A binder for this site on bacterial phosphoenolpyruvate--glycerone phosphotransferase faced a problem of mixed chemistry. The largely helical surface presented aliphatic and aromatic side chains, which tend to favor burial, close to glutamates and lysines, which need water or a polar partner.

Target sequence: MAFVGIVLISHSSHIAEGTKELIRQVMKEVPIETAGGTDEGEIGTSIEKINAAIEQANQGEGVLLFYDIGSAKMNAEMAIEITGRDDLKLIEAPIVEGSYVAAVEAGMEKNLDEVYQSVTRSFGKKQ

Starting minibinder, 64 residues: NKERRERKRRLEELEEERKEYFEKKIEEKEEELEDEEGEEELEEEIRKLRFAMEFMDVIFALVD

Predicted structure:
């Protein structure tokens, strides 16, 4: 069975890996890949790590991307543009809470648009 | 106010959907325990599913 994949982008590799560990308590089959820290392991992000995570998370059902702060969004947008794919969505939701919900929705066998809409509906709306 | 009430209604529908998903998964694991020797692994999986339901409740209590 193929699931919507999840990529966790963070300036800290520990934030990304810890978030994955939390989700893995209950979502063992949903693909979750991390892109945390620079290539040298410092605080920051790496477009190359993001691209690798996208490829590893993809099972043919699309990939949702989460990021922690600021420039991680810009790097995620650039990575998406570089791939030229149309089955990638960057989500404006808190990386921990949002990705946990997204993983649950993906495990419920929802497709990319369904998971995206569900998480966006849950977190994205501003009054 | 109409938009806020609609958003709240849609969020409640999603919450119910997720709750039903986890309740169904728990039922399946409980049936497995009845058909097999009581395994610590299955009991632990049930505990993790119940934790996930509580965690989801906390997440959505904070979104308001």
């Amino acid at each position: 069975m193929a699931f919507v994949g999840i990529v966790l982008i963070s300036h800290s590799s520990h934030i990304a890996e810890g978030t994955k560990e939390l989700i893995r308590q209950v979502m063992k089959e949903v693909p979750i890949e991390t892109a945390g820290g620079t290539d040298e392991g410092e605080i920051g992000t790496s477009i190359e790590k993001i691209n690798a995570a996208i490829e590893q998370a993809n099972q043919g059902e699309g990939v949702l991307l989460f990021y922690d702060i600021g420039s991680a969004k810009m790097n995620a947008e650039m990575a998406i543009e570089i791939t030229g794919r149309d089955d990638l969505k960057l989500i404006e939701a808190p990386i921990v809470e949002g990705s946990y919900v997204a993983a649950v929705e993906a495990g419920m066998e929802k497709n990319l648009d369904e998971v995206y809409q569900s998480v966006t509906r849950s977190f994205g709306k501003k009054q | 106010n109409k938009e806020r009430r609609e958003r709240k209604r849609r969020l409640e529908e999603l919450e119910e959907e997720r709750k039903e998903y986890f309740e169904k998964k728990i039922e399946e694991k409980e049936e497995e325990l009845e058909d097999e020797e009581g395994e610590e692994e299955l009991e632990e999986e049930i505990r993790k599913l119940r934790f996930a339901m509580e965690f989801m409740d906390v997440i959505f209590a904070l979104v308001d």

All structures and effects on binding described here were computed, and none was measured. The starting design could not be placed reliably on the target.

Trial 1 combined E to S at position 17, in the binder's first helix, with K to H at position 48, in its second, and predicted binding moved downward. Neither design had a dependable placement, so contacts could not explain the decline. Both edits were dropped.

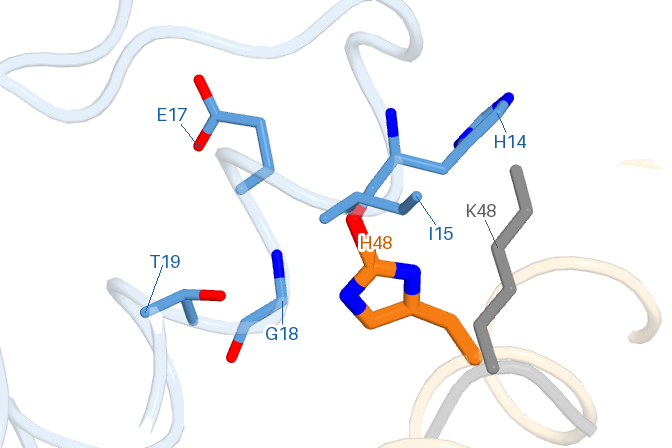
K to H at position 48 near target H14, I15 and E17, with the old binder laid onto the new pose (old side chain gray, new orange, target residues blue). Here and below, any dashes link polar atoms that lie close in one sampled model; the text follows the consensus of the predictions, so the two can differ.

Trial 2 evaluated R to W at position 10, which helped predicted binding and was kept. The binder now had a credible placement, with W10 in the first helix lying against target Q117, S118 and R121. The broad indole ring probably offered a better packing surface, and arginine may also have been repelled by target R121.

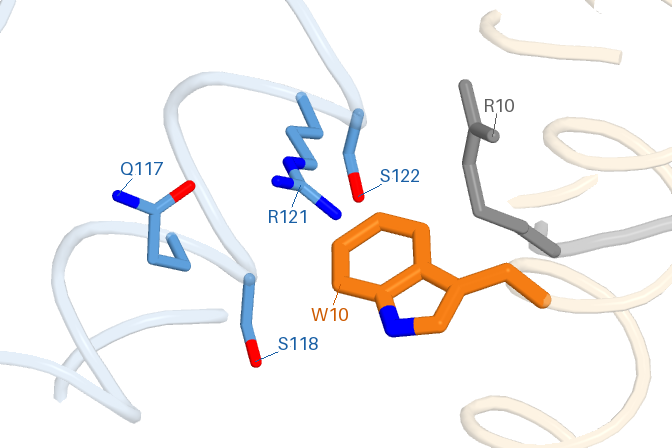
R to W at position 10, with target Q117, S118, R121 and S122.

The trial 3 variant, M to L at position 56 and V to L at position 63, was predicted to bind more strongly than the best design so far. In the second helix, L56 retained methionine's contacts with target Y100 and V104, while the longer L63 reached target S122 as well as F123. Binder W10 lost target Q117. Both leucines were carried forward, although their contributions could not be separated.

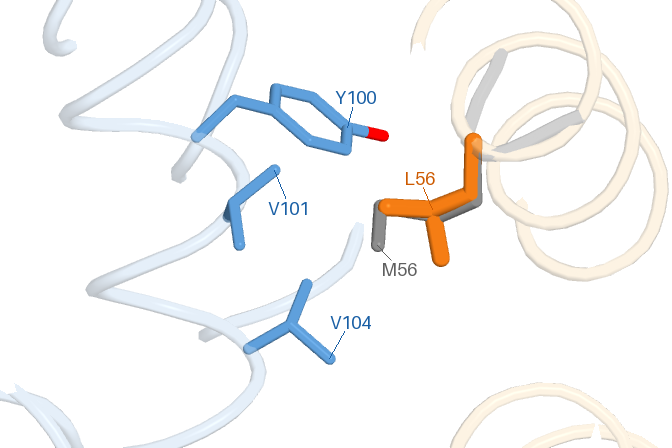
M to L at position 56, with target Y100, V101 and V104.

With R to K at position 18 and L to S at position 62 in trial 4, modelled binding was stronger, and both were kept. K18 preserved the salt bridge to target E105 and the contact with V104. It also packed against E105, gave up M108 and a hydrogen bond to S118, and approached the like-charged target K110. Position 62 had no consistent partner before or after, while binder W10 gained target S122. This mixed exchange did not clearly explain the gain.

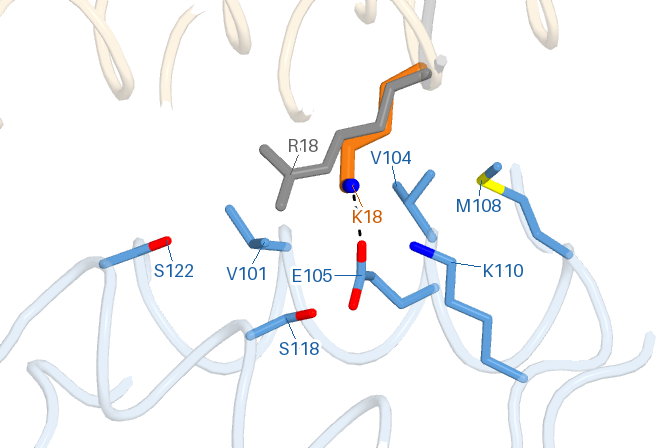
R to K at position 18, with target V104, E105, M108, K110 and S118.

Trial 5, L to F at position 56, sent predicted binding sharply downward. The ring touched target Y100, V101 and V104, whereas leucine in this background touched only Y100. Despite further gains nearby, binder W10, F22 and I59 lost target S122, M27 and Y100, respectively. The bulkier residue may have shifted both helices, and leucine was retained.

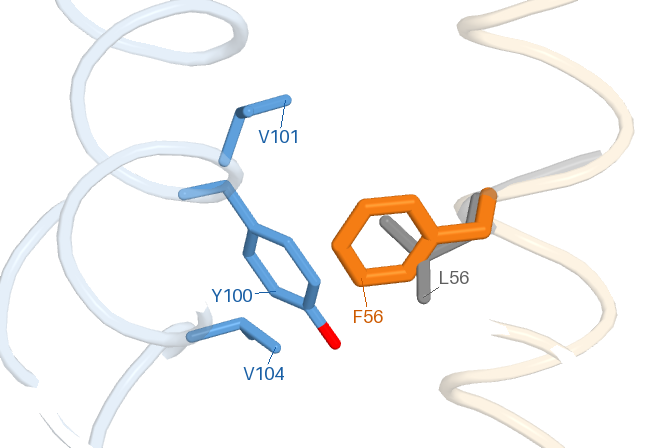
L to F at position 56, with target Y100, V101 and V104.

Trial 6 tested L to K at position 14, which improved predicted binding and was adopted. This first-helix residue exchanged packing against target S118 for a positive charge near target K110. Both changes would ordinarily be unfavorable, so the contacts left the improvement unexplained.

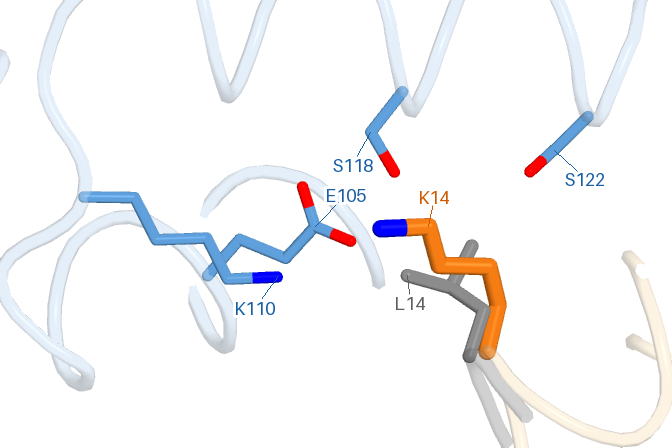
L to K at position 14, with target E105, K110, S118 and S122.

The trial 7 variant carried Y to F at position 21, F to L at position 55 and F to Y at position 60, and was expected to bind about as strongly as the best design so far. F21 added target V104 and G107 to M27 and M108, L55 still met target L22 and Y100, and position 60 still only grazed V101. The binder's A52 backbone gained a hydrogen bond to target Y100, while I59 lost target V101. The hydrophobic contacts largely survived, consistent with the neutral result, and no edit was kept.

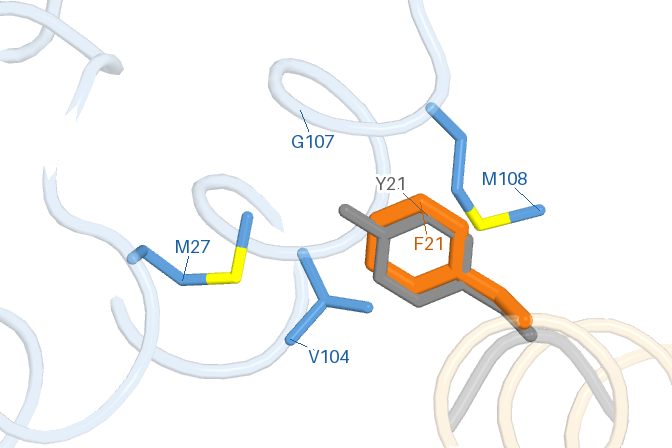
Y to F at position 21, with target M27, V104, G107 and M108.

With A to G at position 52 in trial 8, computed binding was about the same. Alanine had rested against target V26, whereas glycine formed a backbone hydrogen bond to target Y100, and binder L56 lost its contact with that tyrosine. Gain and loss may have cancelled, and alanine stayed.

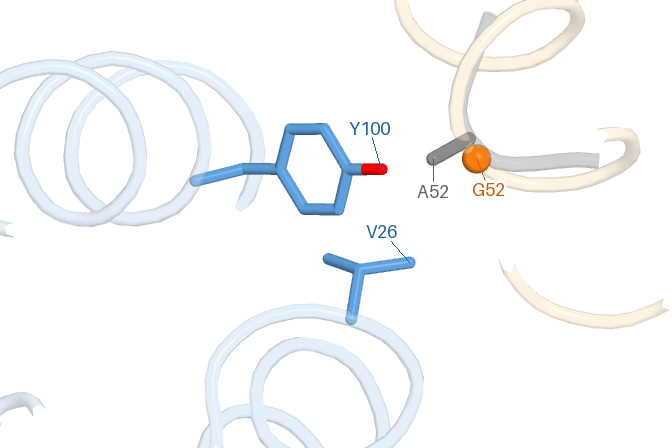
A to G at position 52, with target V26 and Y100.

Trial 9, Y to F at position 21 alone, moved predicted binding in neither direction. The ring again added target V104 and G107 to M27 and M108, and binder R7 gained a hydrogen bond to the target G124 backbone. The hydroxyl appeared dispensable, but the extra contacts brought no evident benefit, so tyrosine remained.

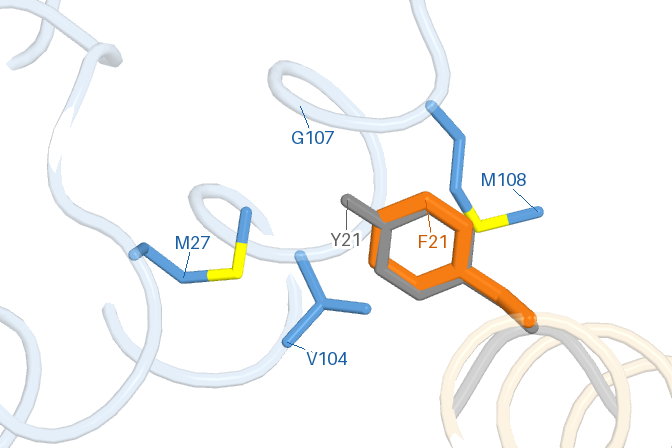
Y to F at position 21 as a single edit, with target M27, V104, G107 and M108.

Trial 10 evaluated R to Q at position 7, which neither helped nor hurt predicted binding. Early in the first helix, arginine had hydrogen-bonded to the backbone of target R121 and S122, while glutamine bonded to the backbone and side chain of R121. A neutral hydrogen-bonding residue apparently served equally well, and the edit was not adopted.

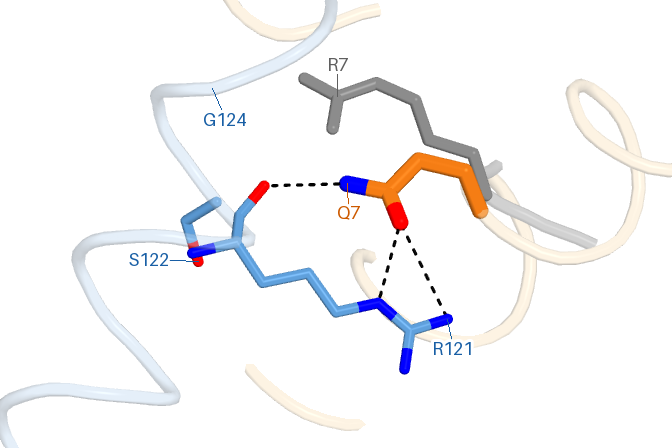
R to Q at position 7, with target R121, S122 and G124.

The trial 11 variant, L to E at position 56, was predicted to bind far less strongly than the best design so far. Leucine had packed against target Y100, but glutamate only brushed Y100 and V104, and binder F22 and L49 lost target M27 and V26, respectively. The likely cause was the cost of taking a carboxylate out of water beside nonpolar side chains. The edit was discarded.

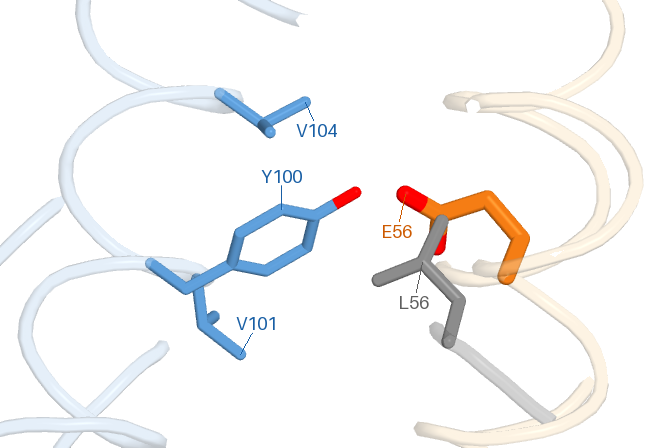
L to E at position 56, with target Y100, V101 and V104.

With Y to F at position 21, E to S at position 45 and F to R at position 60 in trial 12, modelled binding was weaker. F21 kept target M27 and M108 and added G107. Position 45 lost its glancing contact with target Q25 and K28, as did position 60 with V101, and binder K18 stopped packing against target E105. Because F21 alone had been neutral, the loss probably arose from the other edits or the combination. None was retained.

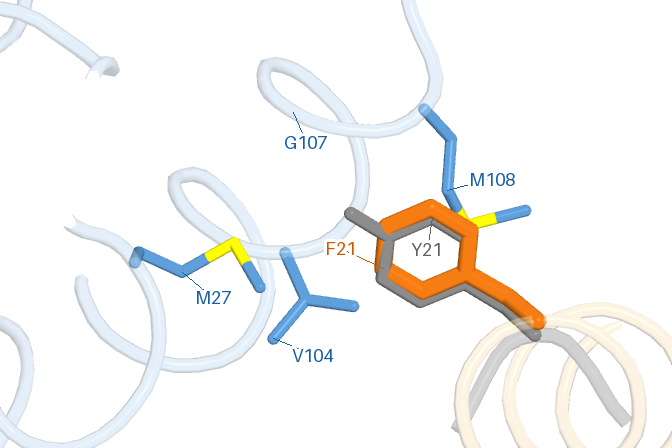
Y to F at position 21 in trial 12, with target M27, V104, G107 and M108.

Trial 13 paired W to R at position 10 with K to P at position 18, and predicted binding fell steeply. W10 had lain against target S118, R121 and S122, and K18 against V101, V104 and its salt-bridge partner E105, but the variant could no longer be placed reliably and was dropped. Reversing trial 2 may have been enough, although proline, lacking a backbone amide hydrogen, could also have disrupted the first helix.

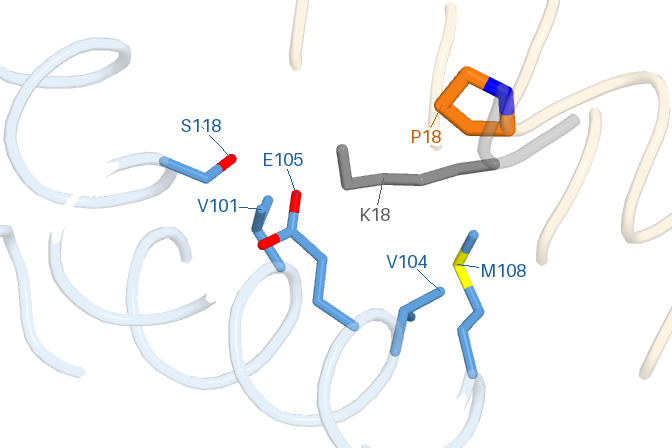
K to P at position 18, with the variant laid onto the earlier design's pose near target V101, V104 and E105.

Trial 14 tested N to S at position 1, E to R at position 23 and F to Y at position 60, which together helped predicted binding and were carried forward. Positions 1, at the terminus, and 23, in the first helix, had no lasting target contact in either form. Y60 skimmed target S122 as well as V101. So small a change did not account for the gain, and no single edit could be credited.

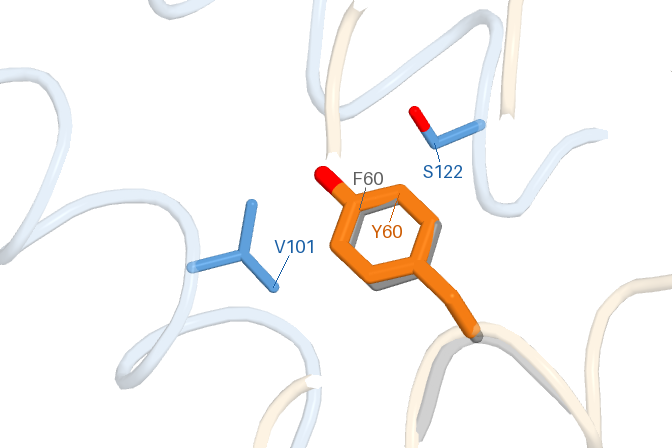
F to Y at position 60, with target V101 and S122.

The trial 15 variant, A to G at position 52 and M to I at position 53, was expected to bind about as strongly as the best design so far. Glycine replaced alanine's packing against target V26 with marginal contact to V26 and Y100, and neither residue at position 53 engaged the target consistently. Binder Y21 gained a hydrogen bond to the target G107 backbone while F22 lost target M27, perhaps an even trade. Neither edit was kept.

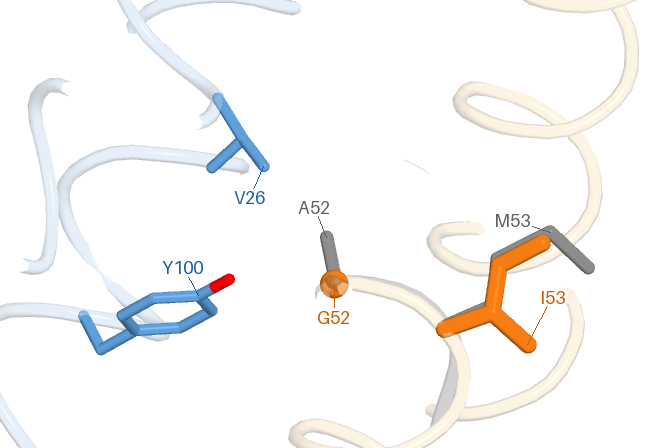
A to G at position 52 and M to I at position 53, with target V26 and Y100.

With V to S at position 58 in trial 16, computed binding was essentially unchanged. Neither side chain made persistent contact with the target, which probably explained the tolerance at this second-helix position. Valine stayed.

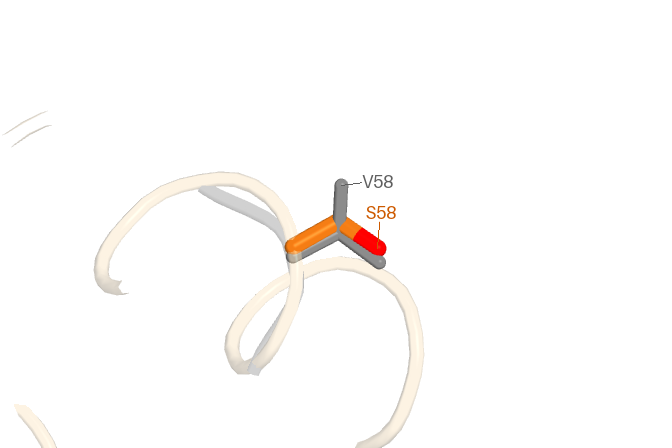
V to S at position 58, with no target residue close enough to be drawn.

The best design overall came from trial 14 and combined the edits of trials 2, 3, 4, 6 and 14. Its interface was modelled with confidence, and its predicted binding was far better than that of the start.

Final sequence: SKERRERKRWLEEKEEEKKEYFRKKIEEKEEELEDEEGEEELEEEIRKLRFAMEFLDVIYASLD

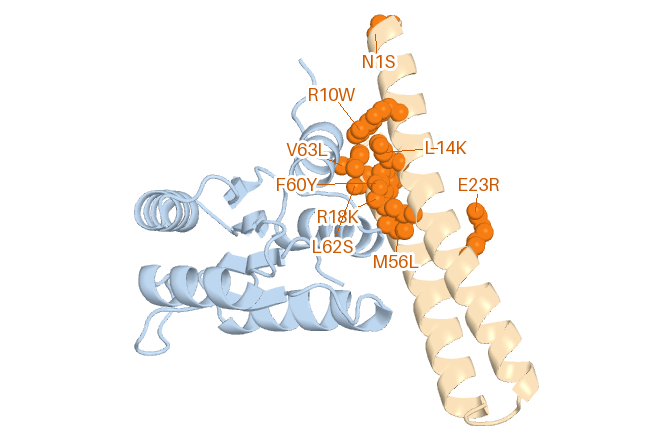
The whole final complex, with the target pale blue, the binder pale orange and side chains that differ from the start as orange spheres.

The predictions favored two helices presenting a hydrophobic face with polar edges. On the first, the clearest single gain in placement came from tryptophan at position 10, against target S118, R121 and S122. Aromatic residues at 21 and 22 covered the target surface around V26, M27, V104 and M108, with tyrosine or phenylalanine equally suitable at 21. Binder K18 and E17 formed salt bridges to target E105 and K110, respectively, though neither was tested alone. Position 7 accepted arginine or glutamine for hydrogen bonding, and lysine was preferred to leucine at 14 for unclear reasons.

On the second helix, the models placed nonpolar L49, A52, F55, L56, I59 and L63 across target L22, V26, Y100, V101 and F123. Position 56 favored a medium-sized aliphatic residue, and both phenylalanine and glutamate carried large predicted penalties there. The predictions also argued against losing W10 together with introducing proline at 18, and against choosing side chains for added contacts alone, which brought no benefit at 21 and accompanied a large loss at 56.